# Shaping a minibinder against a thioesterase superfamily protein

The target is a thioesterase superfamily protein from a mine drainage metagenome. Its site combines an exposed strand, a proline- and leucine-rich loop, and helices bearing charged side chains.

Target sequence: MAAPIAPEPTAPWPTHRRFYIEYRYLDVLEHLNHAAYFGFMETLRCEYYLPLLSNSPPHLHPSQLDIIIAEASCRYFAPVLYGEEILGEVTVARPLGRTSFVLLYRFSRKGGKEVVARGRSVVVCYDYAKGEKKAIPEDRRRAMERHAVDPASEGW

Starting binder, 76 residues: MTPLERYVREFAERTFGVRVLAGEVEEDEDADDDDRNDDGDPLVYAWVNLTVEDPNGRVDERSLPFAVADPEFLEQ

Modelled complex:
């Protein structure tokens, strides 16, 4: 029996979720406000990074958060309207730095076939008790390297 | 339900404020047997696909990466 025709393989990203475009996110032209994407990026960053802190307490405690954002940017390719649903995805860019890593974000509709925005953030591992940068913990580095993609393939 | 599956579901519900309706946990079999956390525990890597209900009653599918270093979850 011949194998069924499978969808073309995609390079899966480790974290995805849907965002429903609610009225509060709209600008005066009733388009998704460009600034709202930074909130979506924050949500994706948390959903990516927090599960990698294995054995963390069920509630986030500030003393356990070991990252700070140094930069964030977003590029917009199409307007998005009230009532639309977009797929948000996040992964890490290769290579990772010693104390920092870059997250790449992809926002799409039509089942991932139409990219409407791409984001990027520079994340720095940070020791809040000492107020200084720290090296990416080895367990985090290894976990993230399993998902890393070439930023050039994503327009960065 | 394995201990890893229970951990993942409970983590998602507490951390993200969702109710887990269904889910699959795929352990990453390419893991280096020498990967360990700072305490020396072996790490288990998993990609997790969950069907969740958010506080507004909307159903969504989420994908999450996990790295787990709990001896209870490492016993198969």

Every structure and binding effect described here is computed, not measured. Mutations are always in the binder, and each variant is built from and compared with the working design, the best so far.

## 1. p.Tyr45Met, p.Trp47Phe, p.Leu64Phe

On binder strand 2, Tyr45 rests against target Ala143 and Arg146, and Trp47 against target Pro12, Trp13 and Pro14. Strand 3's Leu64 meets target Pro14 and Glu47. Which way does predicted binding move with these mutations?

Sharply downward. No reliable complex emerges, and the blame cannot be assigned to any one mutation.

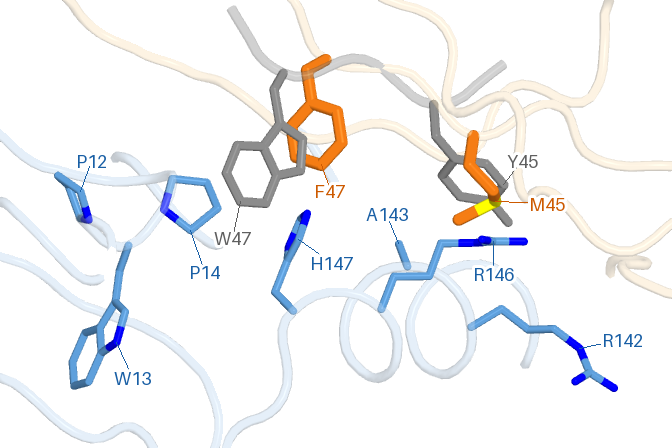
Mutations p.Tyr45Met and p.Trp47Phe near target Pro14 and Arg146, with old side chains gray, new ones orange and target residues blue. These views use one predicted model apiece and draw its polar contacts as dashes; the text goes by what most predictions agree on, which may be fewer bonds.

## 2. p.Tyr7Phe, p.Phe11Leu, p.Ala67Met

In binder helix 1, Tyr7 grazes target Ser54 and Ser56, while Phe11 lies against target Leu50 and Pro51. Strand 3's Ala67 brushes the same loop. How would you characterise these mutations' effect?

Very unfavourable: predicted binding suffers, with no dependable pose. Losing the Phe11 ring or crowding position 67 could be responsible.

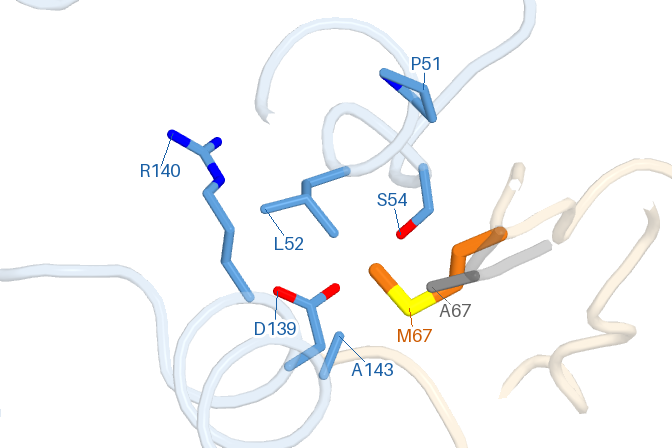
Mutation p.Ala67Met near target Pro51, Leu52 and Ala143.

## 3. p.Arg14Phe, p.Asp32Trp, p.Tyr45Met

The binder's helical Arg14 hydrogen-bonds to target His59. Its loop residue Asp32 skims target Arg146, which Tyr45 leans on. Before ordering this variant, should we expect it to hurt binding?

Yes, predicted binding suffers badly. The binder's placement becomes uncertain, leaving no new contacts to explain why.

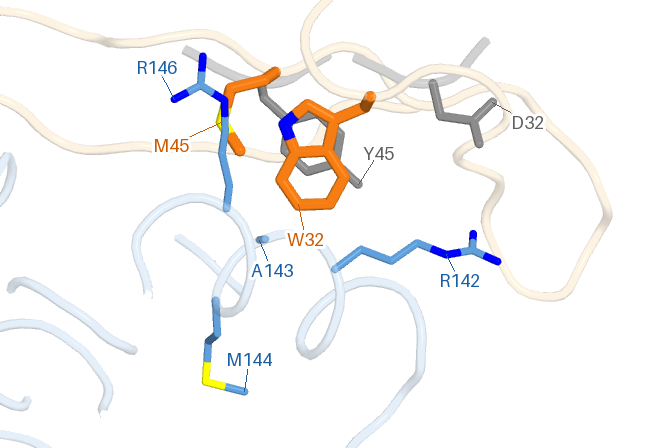
Mutations p.Tyr45Met and p.Asp32Trp near target Arg142, Ala143 and Arg146.

## 4. p.Leu43Ile

Leu43, on binder strand 2, only just reaches target Ser54 and Asp139. Would isoleucine tighten or loosen the grip?

Tighten it, in the prediction, and p.Leu43Ile is carried forward. Ile43 lightly touches target Asp139 and Arg142, which hardly explains the gain. Its β-branched side chain may suit the strand better.

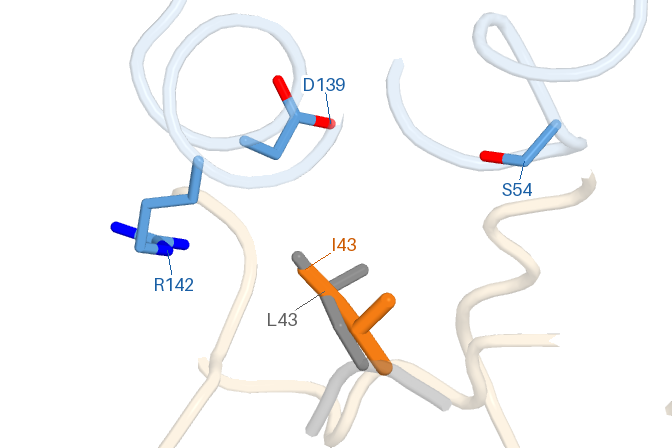
Mutation p.Leu43Ile near target Ser54, Asp139 and Arg142.

## 5. p.Tyr45Asp, p.Asn49Ala, p.Phe66Val

Binder Tyr45 covers target Ala143 and Arg146, Asn49 on the same strand grazes target His16, and strand 3's Phe66 sits against target Pro51. Does this variant stick better?

No, it is predicted to bind far worse and has no trustworthy pose. Removing both aromatic rings may strip away too much packing surface.

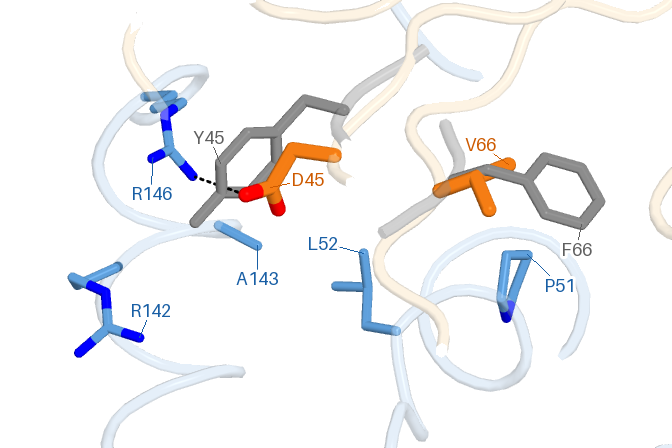
Mutations p.Tyr45Asp and p.Phe66Val near target Pro51, Ala143 and Arg146.

## 6. p.Asp35Glu, p.Tyr45Asp, p.Ala67Leu

Binder loop residue Asp35 touches target Arg142, Tyr45 target Ala143 and Arg146, and Ala67 target Leu52. Is this variant better, worse or a tie?

A predicted tie, so the working design stays. Glu35 forms salt bridges with target Arg142 and Arg146, and Asp45 with the latter. Leu67 bonds to target Pro51 through the backbone and adds packing against target Asp139, Arg140 and Ala143. These gains may offset the lost ring.

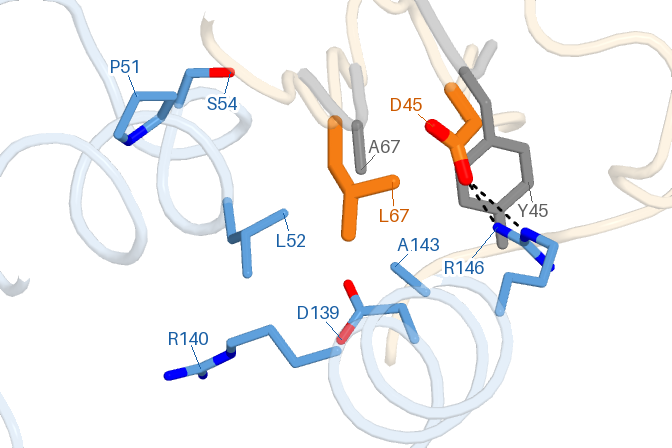
Mutations p.Ala67Leu and p.Tyr45Asp near target Leu52, Ala143 and Arg146.

## 7. p.Leu64Met

In the working design, Leu64 lies against target Glu47. In which direction does methionine move predicted binding?

Upward, and p.Leu64Met joins the working design. Met64 contacts target Pro51 and makes a backbone hydrogen bond with target Pro14. Its longer, flexible, nonpolar side chain probably reaches the proline ring more easily.

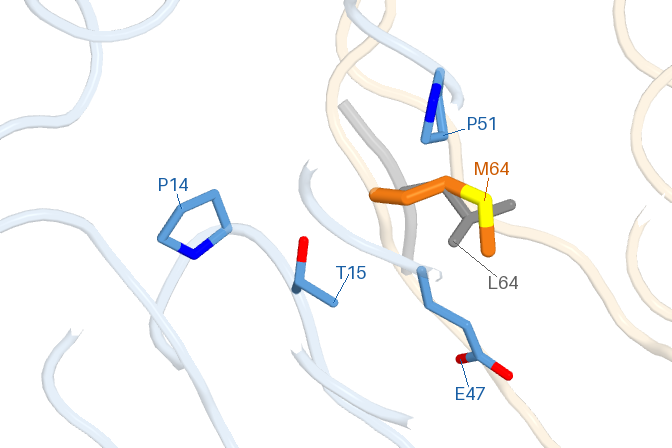
Mutation p.Leu64Met near target Pro14, Glu47 and Pro51.

## 8. p.Arg62Trp

Arg62, on binder strand 3, forms a salt bridge with target Glu47 and lies alongside target Arg17 despite their like charges. What is the effect of tryptophan?

Strongly unfavourable to predicted binding. Trp62 touches both target residues but carries no charge, suggesting that the salt bridge is worth more than relief from repulsion.

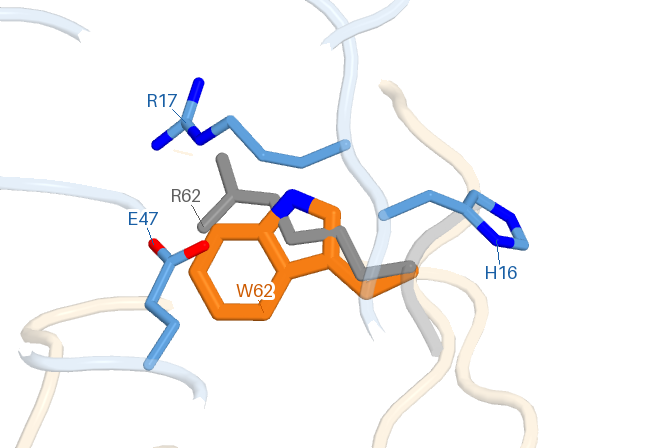
Mutation p.Arg62Trp near target His16, Arg17 and Glu47.

## 9. p.Tyr45Met

Binder Tyr45 lies across the target helix at Ala143 and Arg146. Would methionine here, by itself, hurt binding?

Yes, severely in the prediction, and no convincing complex forms. A flexible chain probably offers neither the ring's broad surface nor the charge pairing that aspartate makes in variant 6. This mutation could suffice to explain variants 1 and 3.

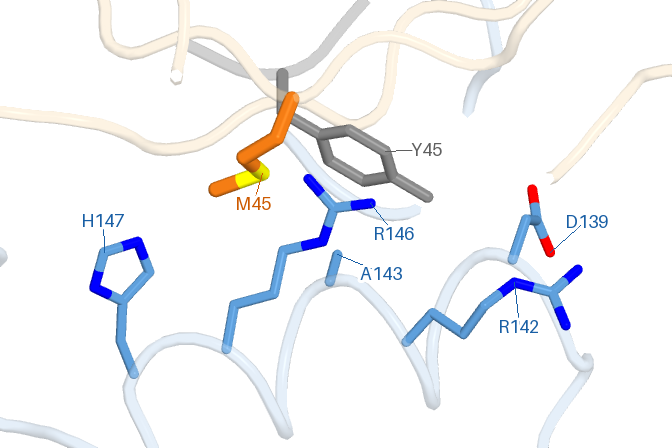
Mutation p.Tyr45Met near target Ala143, Arg146 and His147.

## 10. p.Thr15Asn, p.Val59Ile, p.Arg62Trp

The binder's helical Thr15 brushes target Leu50. On strand 3, Val59 has a backbone hydrogen bond to target Arg18, and Arg62 pairs with target Glu47. Does the grip tighten or loosen?

The modelled grip loosens greatly, and the pose is unresolved. Since p.Arg62Trp is damaging alone, this says little about its companions.

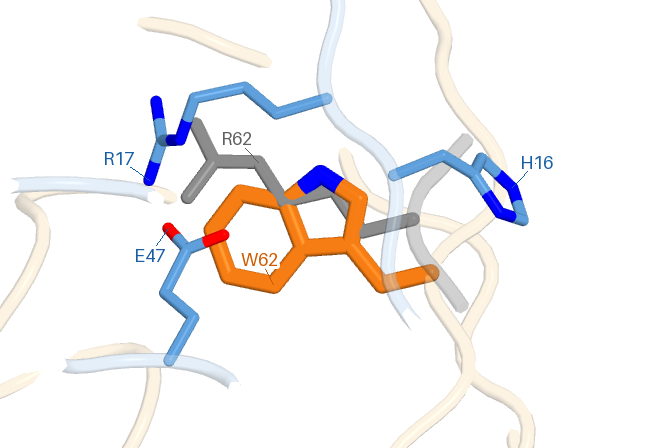
Mutation p.Arg62Trp beside target Arg17 and Glu47.

## 11. p.Asp28Thr, p.Phe66Leu, p.Ala67Trp

Binder loop residue Asp28 forms a salt bridge with target Arg146. Phe66 touches target Pro51, while Ala67 bonds to that proline's backbone and contacts target Leu52. Do these mutations help the binder stick?

No, computed binding is much worse, with no credible placement. Tryptophan may be too bulky here, though the lost charge or phenyl ring could also matter.

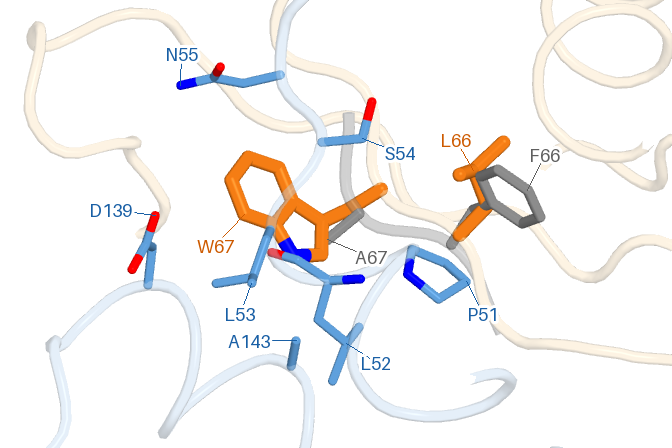
Mutations p.Ala67Trp and p.Phe66Leu near target Pro51, Leu52 and Leu53.

## 12. p.Trp47Arg

Binder Trp47 now rests against target Pro14 and His147. Would you call arginine better, worse or a tie?

A tie in predicted binding, and it is not kept. Arg47 hydrogen-bonds to the backbone of target Trp13, perhaps compensating for the lost aromatic packing.

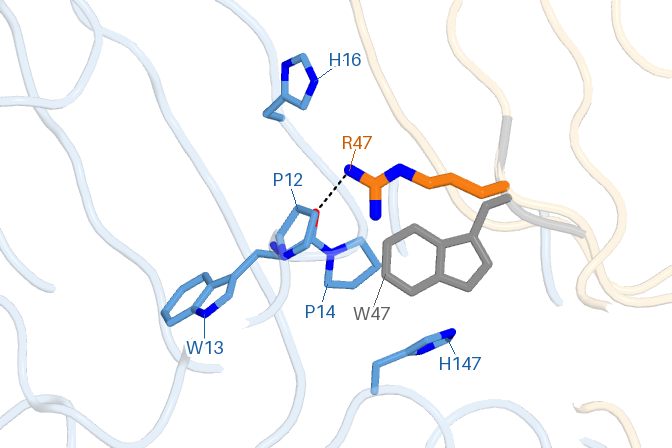
Mutation p.Trp47Arg near target Trp13, Pro14 and His147.

## 13. p.Trp47Tyr, p.Pro65Ala, p.Leu74Gln

Binder Trp47 and strand 3's Pro65 both touch target Pro14 and His147, with Pro65 also meeting target Tyr48 and Leu52. Binder loop residue Leu74 has no lasting target contact. Where does predicted binding go?

Upward, and all three mutations are carried forward. Tyr47 keeps the packing and adds a hydrogen bond to target His147. Ala65 makes only glancing contacts, and Gln74 none that persist. Elsewhere, binder Tyr7 and Phe11 gain contacts with target Asn55 and Ser54 respectively, while binder Asp60 loses target Arg18. The new hydroxyl or a less constrained strand may help, but neither is tested alone.

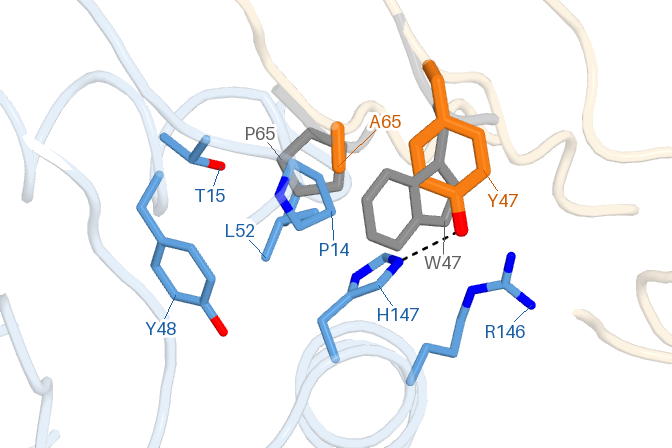
Mutations p.Pro65Ala and p.Trp47Tyr near target Pro14, Tyr48 and His147.

## 14. p.Met64Ser

Binder Met64 nestles against target Glu47 and Pro51 and bonds to target Pro14 through the backbone. How does serine affect binding?

Unfavourably: predicted binding suffers. Ser64 keeps that bond and adds one to the backbone of target Glu47, but loses the packing. Nonpolar reach seems more valuable here than another hydrogen bond.

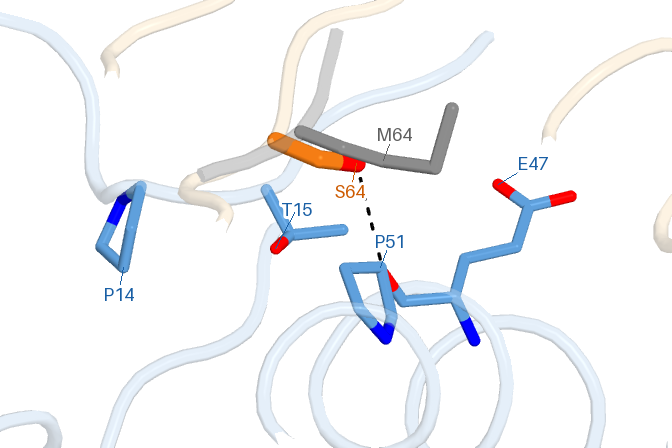
Mutation p.Met64Ser near target Pro14, Glu47 and Pro51.

## 15. p.Phe11Ser, p.Tyr45Val, p.Arg58Leu

Binder Phe11 covers target Leu50, Pro51 and Ser54, and Tyr45 target Ala143 and Arg146. Strand 3's Arg58 leans on target Tyr20 and pairs with target Glu22. If we order this variant, should we expect weaker binding?

Yes, far weaker by prediction. Ser11 and Leu58 lose steady contact, and Val45 retains only target Arg146. Losses across separate patches probably add up.

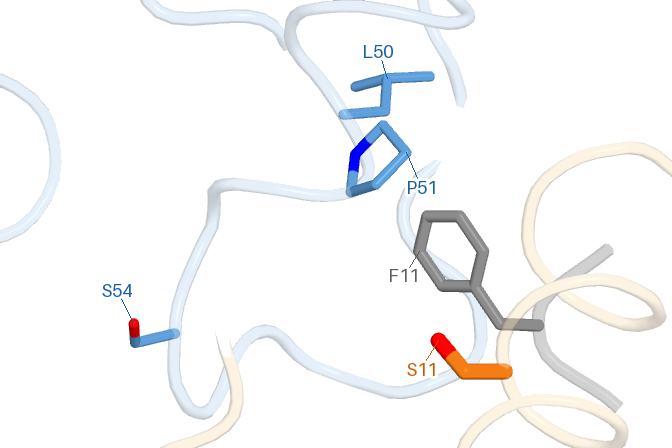
Mutation p.Phe11Ser near target Leu50, Pro51 and Ser54.

## 16. p.Phe11Tyr, p.Ser63His, p.Phe66Val

Binder Phe11 and Phe66 both contact target Pro51, while strand 3's Ser63 pairs backbones with target His16. Would these mutations make the grip tighter or looser?

Looser, as modelled. All three positions keep their partners, and Tyr11 adds a hydrogen bond to the backbone of target Leu50, so local contacts do not explain the decline. Salt bridges shift elsewhere, including loss of the one between binder Arg58 and target Glu22.

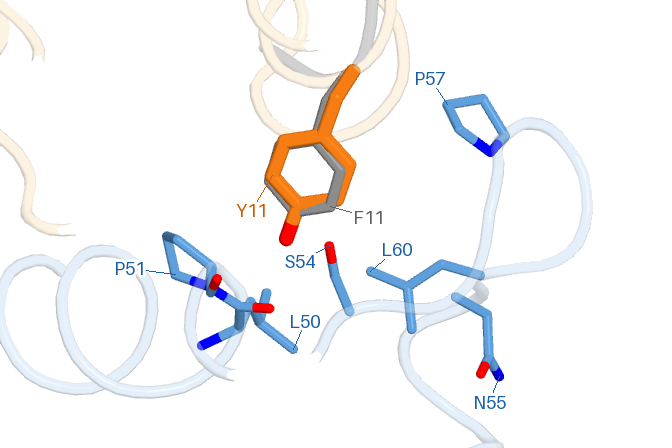
Mutation p.Phe11Tyr near target Leu50, Pro51 and Ser54.

## 17. p.Arg62Trp

Binder Arg62 still meets target Arg17 and Glu47, but the working design now includes variant 13's mutations. Does tryptophan improve binding in this setting?

No, predicted binding is far worse, with no reliable pose. As in variant 8, the missing salt bridge is a likely cause.

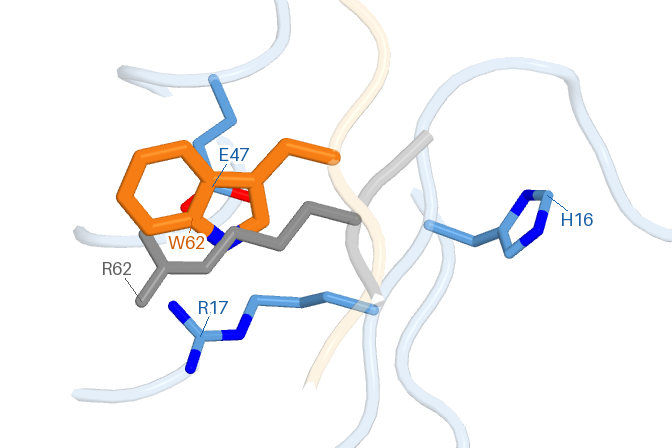
Mutation p.Arg62Trp, laid onto the working design's pose, near target Arg17 and Glu47.

## 18. p.Arg62Leu

Leucine is a smaller, uncharged substitute for binder Arg62, which flanks target Arg17 and pairs with target Glu47. Better, worse or a tie?

Worse in predicted binding. Leu62 only skims target His16, Arg17 and Glu47. Both neutral replacements lose ground, which points to charge pairing, while tryptophan's bulk may add a further cost.

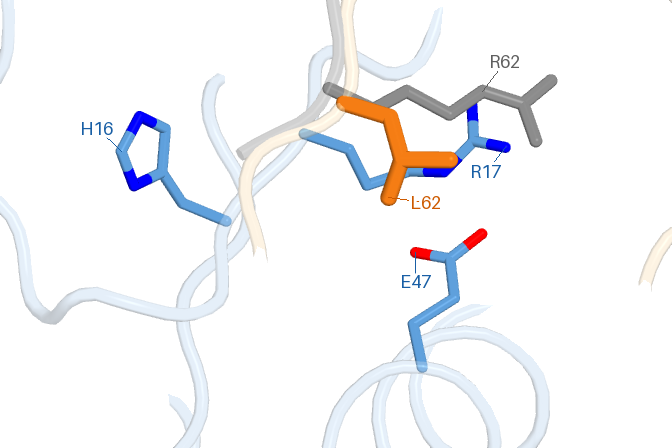
Mutation p.Arg62Leu near target His16, Arg17 and Glu47.

## What this target wants from a binder

The best design is variant 13, carrying p.Leu43Ile, p.Trp47Tyr, p.Leu64Met, p.Pro65Ala and p.Leu74Gln. It is predicted to bind far better than the start, with a confidently modelled interface.

Final sequence: MTPLERYVREFAERTFGVRVLAGEVEEDEDADDDDRNDDGDPIVYAYVNLTVEDPNGRVDERSMAFAVADPEFQEQ

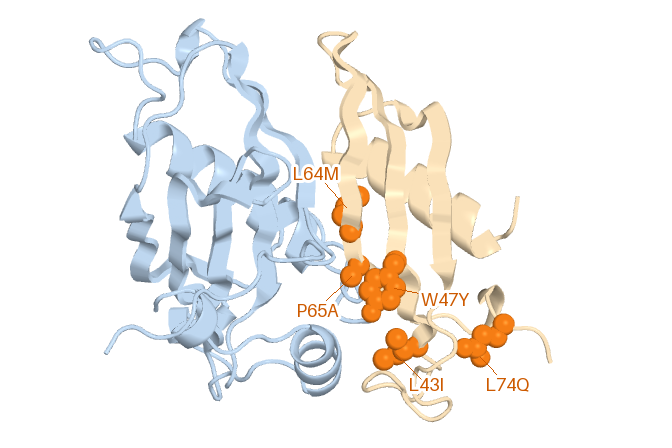
The final complex, with the target pale blue, the binder pale orange and side chains that differ from the start as orange spheres.

The predictions favour a binder strand whose backbone bonds to target Pro14, His16, Pro51 and Leu53 through positions 63, 64 and 67. Along it, they prefer arginine at 62 to pair with target Glu47, and flexible, nonpolar methionine at 64 to reach target Pro51.

On binder strand 2, they favour isoleucine at 43 and tyrosine at 45, whose ring covers target Ala143 and Arg146. Position 47 is more tolerant: arginine ties with tryptophan, and tyrosine belongs to the best combination. Binder Phe11 and Phe66 against target Pro51, and acidic residues at 28 and 35 facing target Arg146 and Arg142, also appear worth keeping, although none is tested alone.

The predictions argue most directly against methionine at 45, tryptophan or leucine at 62, and serine at 64. They also caution against shrinking several aromatic contacts at once.